User: The target is dihydroneopterin aldolase, with this sequence: MRYSITKEWKNPGAPLADTVLIEGLVVETVVGVYDWEREVTQSLVIDLEMAWDNRVPGKTDEVADALDYAAVSTRVESCLQTLRPKLLEYGAEVLAKTLQDEFGISWLRLAIRKPGAVPAAKAVGVQIERGEKTETGAR

The starting design is a 92-residue minibinder: DEDERYVRMLERDYRKRLKVLKRLQKKYMKGEIDDDYVEDYEKFLKDPKYRRKLLRKFRKNTREHIPQAKKMLKELAKERRRLRRERRRRGR

A model of the two together, with the target as the first chain:
């Protein structure tokens, strides 16, 4: 059962750790359960870390080889604006599945923050991690 | 500056919130609740006990949230002025 540090260190086939980042993406959408919350948009702040093999676009300089973070950002906005979630947890879950299915993202870490929801706090939010990192996220 | 952008974002959100809360408060004080907010609107129209219970709930909600929004807007204005002074000191 027990491991060898040398064996782990010499394993060049370890999963690729490359990611694409979107940090501080602001999405205005309806969120929450109060009557007034259902009538106004509120700002949500999104941080995303998404597994992607950046070596391919790093060699080719071809846009088609990269994870299109502009398209991802647009989809994050449309997903949350259509969903109009009551709970941040639900918004995060639906968003994660949507992005993984539509962009072929094997693993992601997603944080959704609601600034000013608790006056004494800068923000409250949820963070989730879904999927499994793989050597290739694109193809 | 990121801090100033954050404060302006919150100011915008709270101004919108306060505007809606004041409008809803006026409606609730008149005894009006939009169909969209009532699970059983026919019962609201015809059952005085149900109607009074809902109006009390919605009136309480606006009464509690309006002062919070006003207070937050005051605190954000103070923070905006503090950040502006700090930037002037740095930028000369």

Where does it sit on the target?

Expert: The binder's helix 1 runs from the target's V26, E28, S43 and P115 to a patch where target W36 is flanked by the acidic D35 and E39. Helix 3 reaches target Y34, D35 and P119. All structures and binding outcomes here come from a structure prediction model, not from measurement.

User: Taking the start as the incumbent, the design to beat, what comes of mutating the binder from R to Y at position 23 and H to Y at position 65?

Expert: The variant ranks about the same, so the incumbent stays. Binder Y23 gives up the arginine's salt bridge to target E39, while Y65 hydrogen-bonds to target Y34 instead of resting against Y34 and W36. Binder N61 also loses its contacts. Gains and losses may cancel, or each may matter little.

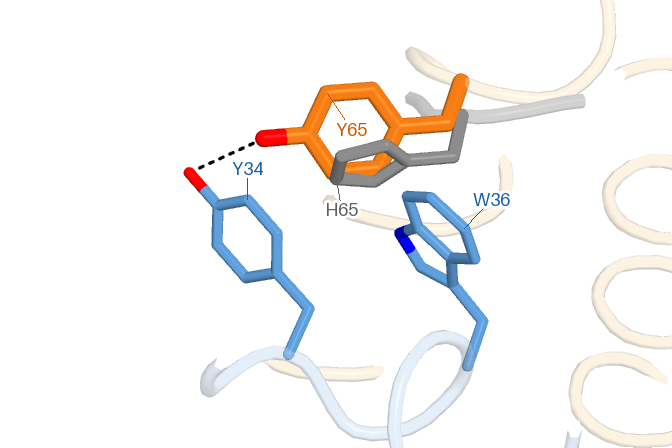
H to Y at position 65, with the old side chain gray, the new one orange, and target Y34 and W36 blue. Throughout, dashed lines are the polar contacts of just the one model drawn; the text goes by what most predictions agree on, which may be fewer bonds.

User: What about F to Y at position 58 with M to V at position 72?

Expert: Predicted affinity is essentially unchanged, and neither mutation is kept. These helix 3 positions still lie against target D35 and P119 respectively, and the added hydroxyl finds no steady partner on the target.

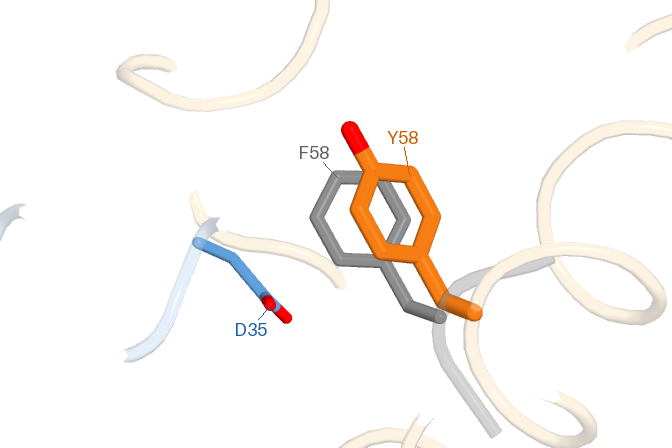
F to Y at position 58, beside target D35.

User: And R to D at position 17?

Expert: It ranks worse and is dropped. In helix 1, the aspartate keeps the arginine's contact with target W36 and adds a hydrogen bond to Q42, while binder N61 loses its bond to target D35. A plausible cost is the reversal of charge near an already acidic patch.

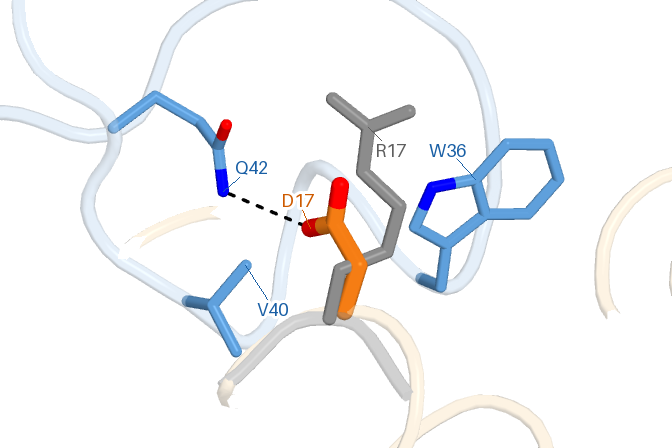
R to D at position 17, with target W36, V40 and Q42.

User: How does N to F at position 61 fare?

Expert: This mutation is expected to reduce affinity, so the start remains the incumbent. Binder N61, in helix 3, touches target Y34 and hydrogen-bonds to D35. With phenylalanine there is no reliable placement to interpret, so a poor fit for the rigid ring is only a guess.

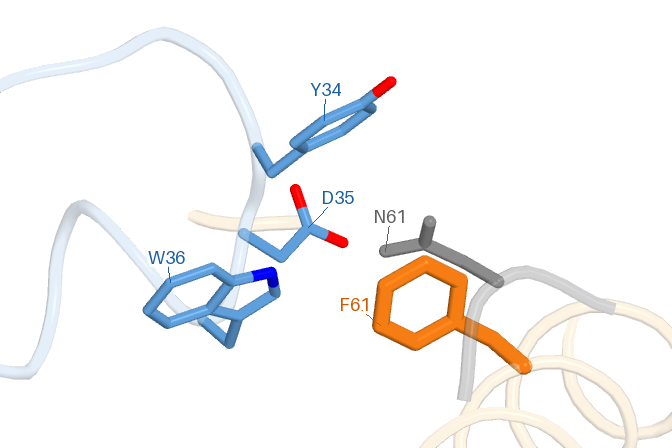
N to F at position 61, near target Y34, D35 and W36.

User: What does V to A at position 20 do?

Expert: It ranks better and becomes the incumbent. The valine in helix 1 presses against target W36, E39 and V40, whereas alanine only grazes them. Binder L24 gains contact with target E39, although binder N61 loses its hydrogen bond to target D35. The smaller side chain may let the helix settle more comfortably against the target.

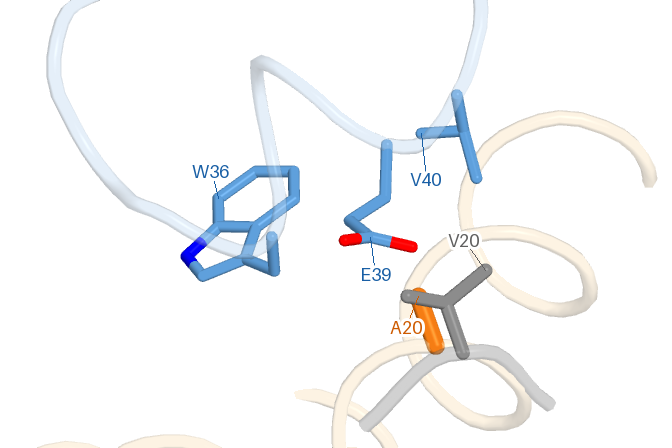
V to A at position 20, facing target W36, E39 and V40.

User: With A20 in place, what about D to N at position 34 and F to Y at position 58?

Expert: The pair is predicted to be tolerated, without gain, and is not kept. Neutralizing D34 in the binder's loop removes a like charge near target E39. Binder Y58 stays against target D35, which also gains packing from binder Y28 and a hydrogen bond from binder N61. These contacts look helpful, so they do not explain the flat result.

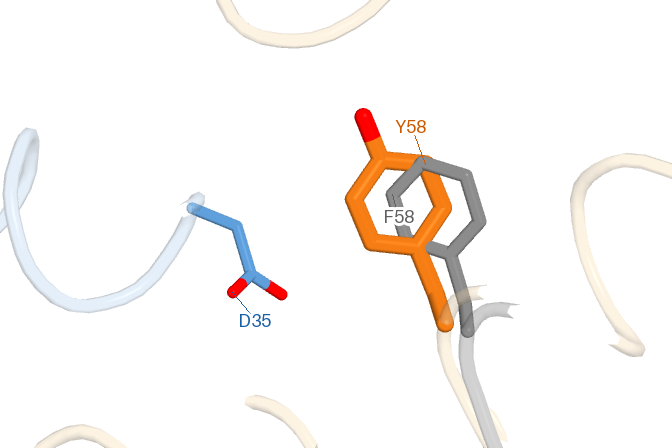
F to Y at position 58, next to target D35.

User: And G to R at position 91?

Expert: The ranking hardly moves, and glycine stays. Neither residue makes a lasting contact with the target from this far end of helix 3.

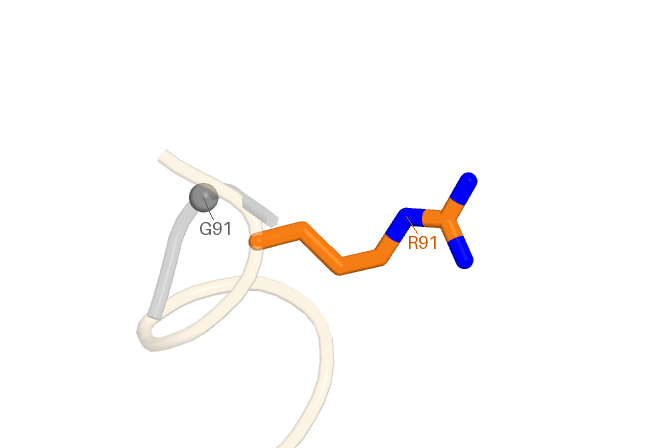
G to R at position 91, with no target residue close enough to draw.

User: What happens with F to K at position 58?

Expert: Predicted affinity is higher, and K58 joins A20 in the incumbent. Phenylalanine merely lies against target D35; lysine keeps that packing and adds a salt bridge. Since tyrosine brings no gain in either variant containing it, the positive charge is the likely benefit. Elsewhere, binder A20 settles onto target W36, and binder L24 loses contact with target E39.

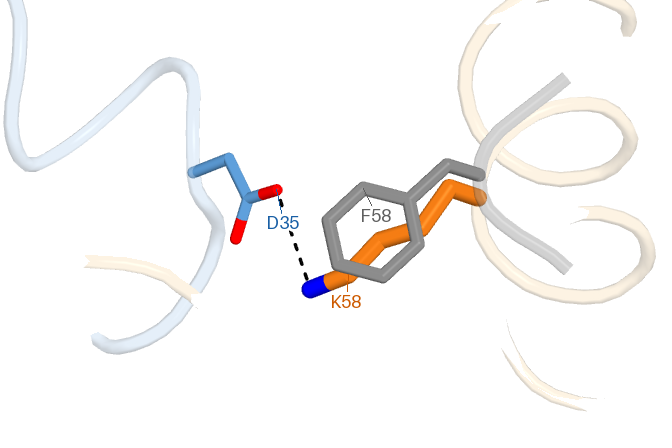
F to K at position 58, beside target D35.

User: How about L to F at position 10?

Expert: That is predicted to be damaging, so leucine stays. Both residues contact target P115, but with phenylalanine the helix 1 neighbours Y6 and M9 lose their hold on that proline, and Y6 loses its hydrogen bond to the backbone of target K122. The larger ring seems to displace its neighbours.

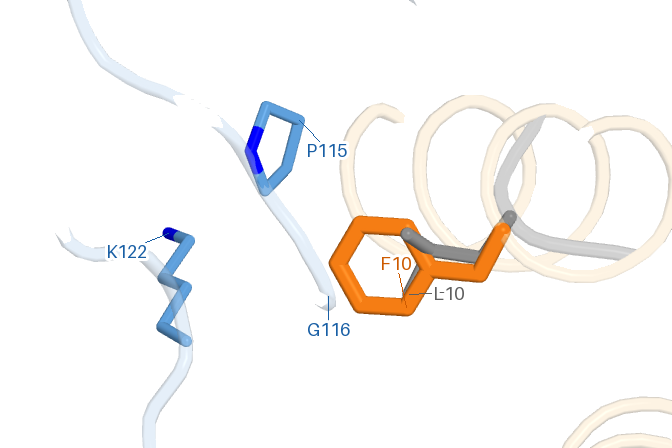
L to F at position 10, with target P115, G116 and K122.

User: And M to I at position 9?

Expert: The variant ranks worse and is set aside. Methionine spans target V26, S43 and P115, while isoleucine reaches only V26. Both are hydrophobic, which suggests that this spot needs the reach of a long, flexible chain.

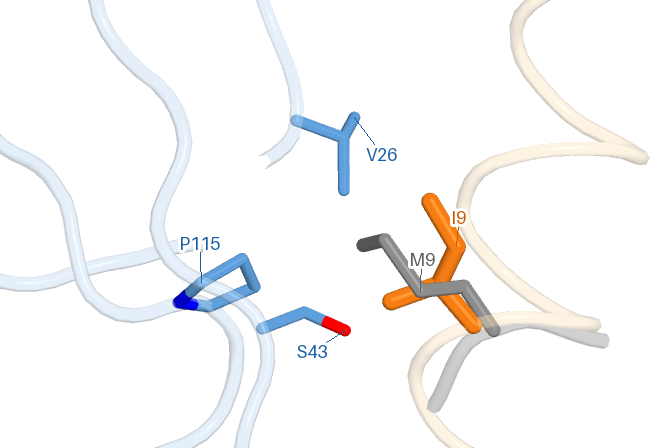
M to I at position 9, among target V26, S43 and P115.

User: What about R to N at position 17 together with Y to R at position 28?

Expert: Affinity is expected to stay about level, and the incumbent holds. Binder N17 keeps contact with target W36 and hydrogen-bonds to Q42. Binder R28 turns a hydrogen bond with target D35 into a salt bridge, and binder N61 and H65 gain contacts with target W36. Neutral asparagine may be easier to accommodate than aspartate, or R28 may offset a loss.

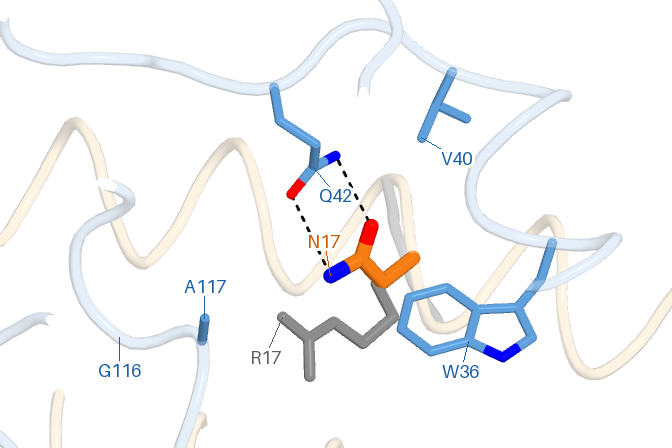
R to N at position 17, with target residues including W36, V40 and Q42.

User: What does G to R at position 91 do now that K58 is present?

Expert: Again it ranks about the same and is not adopted. The position still has no steady partner on the target, so an added positive charge probably needs to be well placed to help.

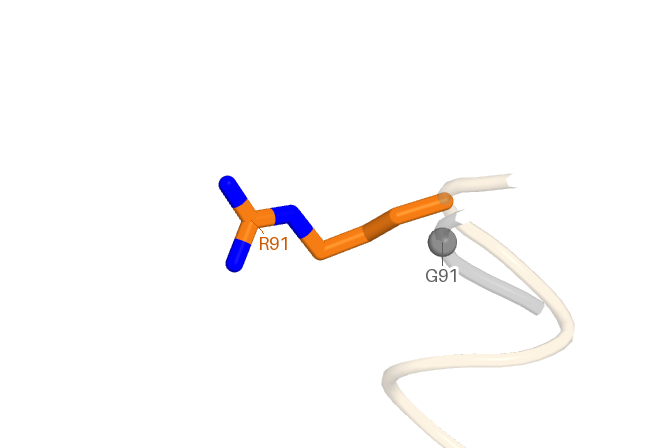
G to R at position 91, with no target residue near enough to appear.

User: And K to N at position 58 with N to E at position 61?

Expert: Predicted affinity is lower, so both are discarded. Binder N58 loses the salt bridge and only brushes target D35. Binder E61 still touches target Y34 but brings a negative charge near D35, and binder A20 slips off target W36. Either mutation could be responsible.

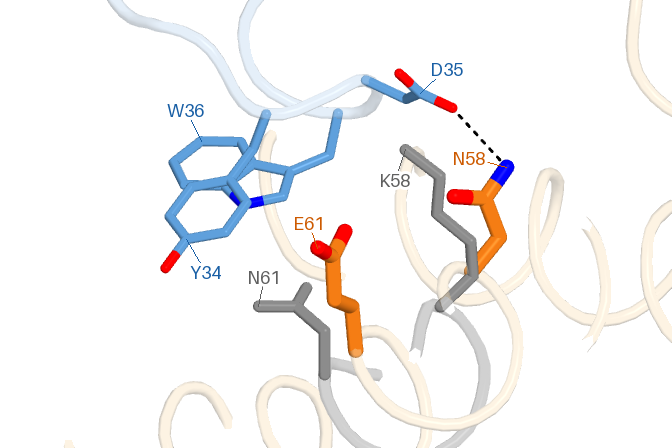
K to N at position 58 and N to E at position 61, with target Y34, D35 and W36.

User: What is the result of R to P at position 12?

Expert: It ranks far worse, and arginine stays. In the incumbent, R12 forms a salt bridge with target E28 and a hydrogen bond with S43. The variant cannot be placed with confidence. Proline can supply neither side-chain interaction and lacks the backbone NH that a helix uses, so it probably disrupts helix 1 as well.

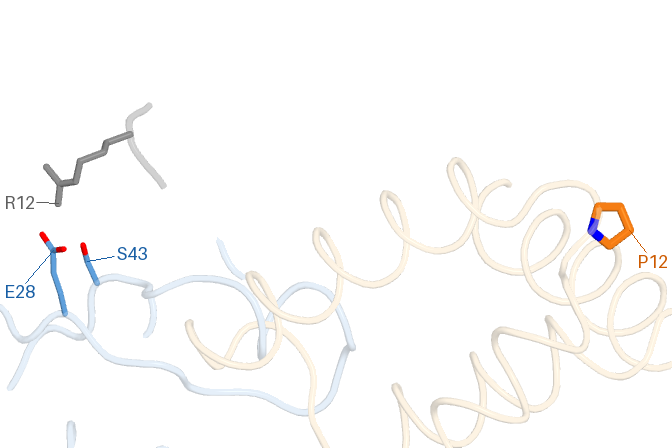
R to P at position 12, overlaid on the incumbent's pose, near target E28 and S43.

User: How about A to I at position 20 with K to S at position 58?

Expert: Together they are expected to reduce affinity greatly, and neither is carried forward. Binder I20 touches target V40 as well as W36 and E39, much as valine does in the start. Binder S58 scarcely reaches target D35 and has no salt bridge. Renewed crowding and the lost charge pair may both contribute, though their shares cannot be separated.

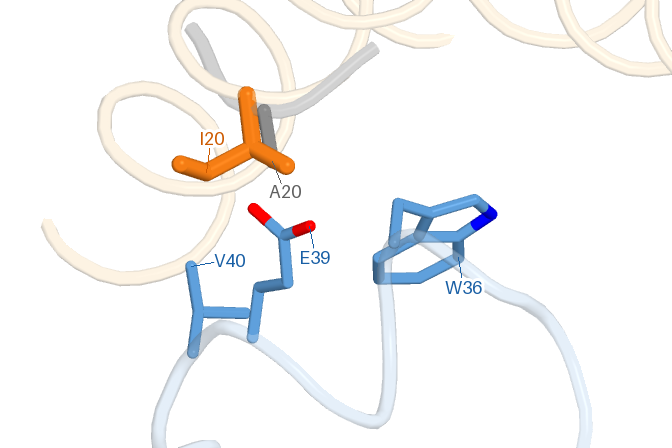
A to I at position 20, facing target W36, E39 and V40.

User: And Q to V at position 68?

Expert: It is predicted to be tolerated but no better, leaving the incumbent unchanged. In helix 3, valine rests against target P119, which glutamine only skims. Extra packing at this edge appears to count for little.

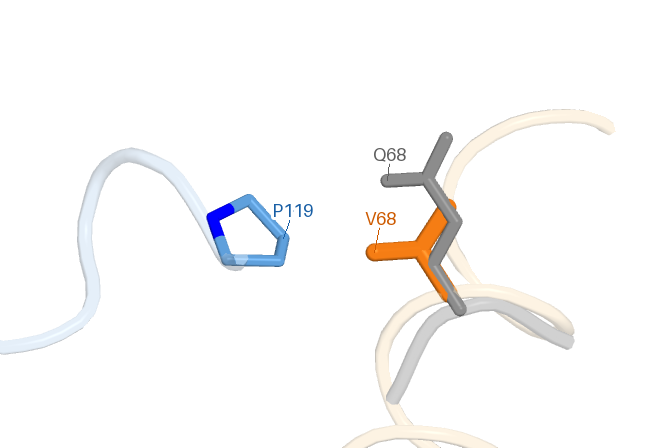
Q to V at position 68, beside target P119.

User: What about E to D at the binder's position 39 with N to M at position 61?

Expert: The pair is predicted to be advantageous, and both enter the incumbent. Binder position 39 lies in a loop and has no steady target contact with either residue. Binder M61 covers target Y34 and W36, where asparagine reaches only Y34. A flexible hydrophobic chain suits those aromatic rings, making M61 the likelier contributor, but no variant isolates it.

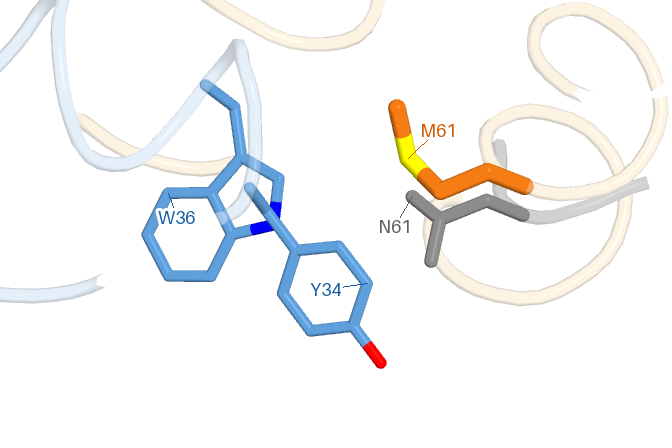
N to M at position 61, with target Y34 and W36.

User: And R to V at position 17 with Y to K at position 37?

Expert: This variant ranks worse, so the incumbent stands. Binder V17 makes only glancing contact with target W36, V40 and Q42, losing the arginine's packing against W36. In the binder's loop, K37 still touches target D35 and E39 and replaces a hydrogen bond to E39 with a salt bridge, but loses contact with target R38. Lost packing at either position may outweigh the new charge pair.

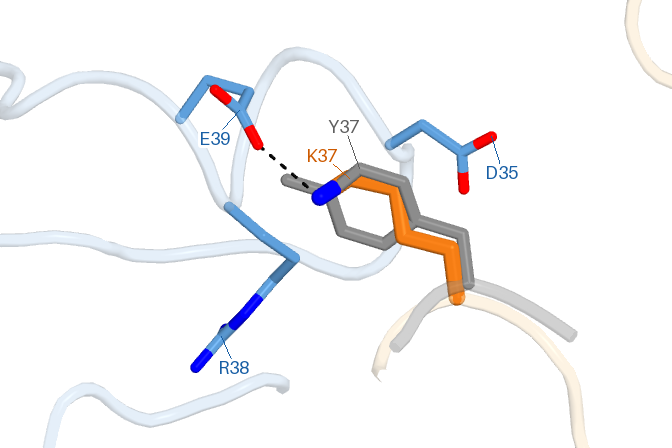
Y to K at position 37, near target D35, R38 and E39.

User: Which design is best overall?

Expert: The best carries V to A at position 20, E to D at position 39, F to K at position 58 and N to M at position 61. It ranks far better than the start, and its interface is predicted with confidence.

Its sequence is: DEDERYVRMLERDYRKRLKALKRLQKKYMKGEIDDDYVDDYEKFLKDPKYRRKLLRKKRKMTREHIPQAKKMLKELAKERRRLRRERRRRGR

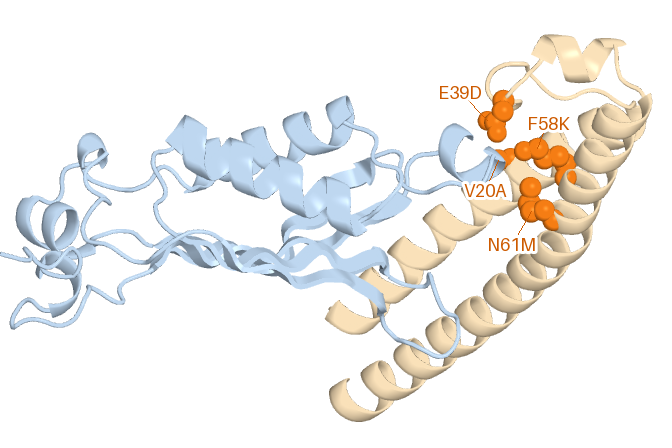
The whole final complex, with the target pale blue, the binder pale orange, and side chains that differ from the start as orange spheres.

User: What does this target want from a binder?

Expert: The predictions favor an unbroken helix 1 carrying most of the interface. Binder Y6, M9 and L10 gather around target P115, with a long, flexible chain preferred at 9 and leucine over a ring at 10. Binder R12 and K16 pair with target E28, while binder D13, Y14 and K16 hydrogen-bond to the target's backbone, though those three are never varied.

Around target W36, they favor a small residue at binder position 20, surrounded by packing from R17, L21 and L24, and probably a flexible hydrophobic one at 61. The target's acidic D35 is best met by a positive charge at binder position 58, while binder R23 and Y37 engage target E39.

They disfavor proline at binder position 12, isoleucine at 9, phenylalanine at 10 or 61, bulk at 20 and aspartate at 17, and probably short neutral residues at 58. Extra packing near target P119, or extra charge away from the interface, brings no predicted gain.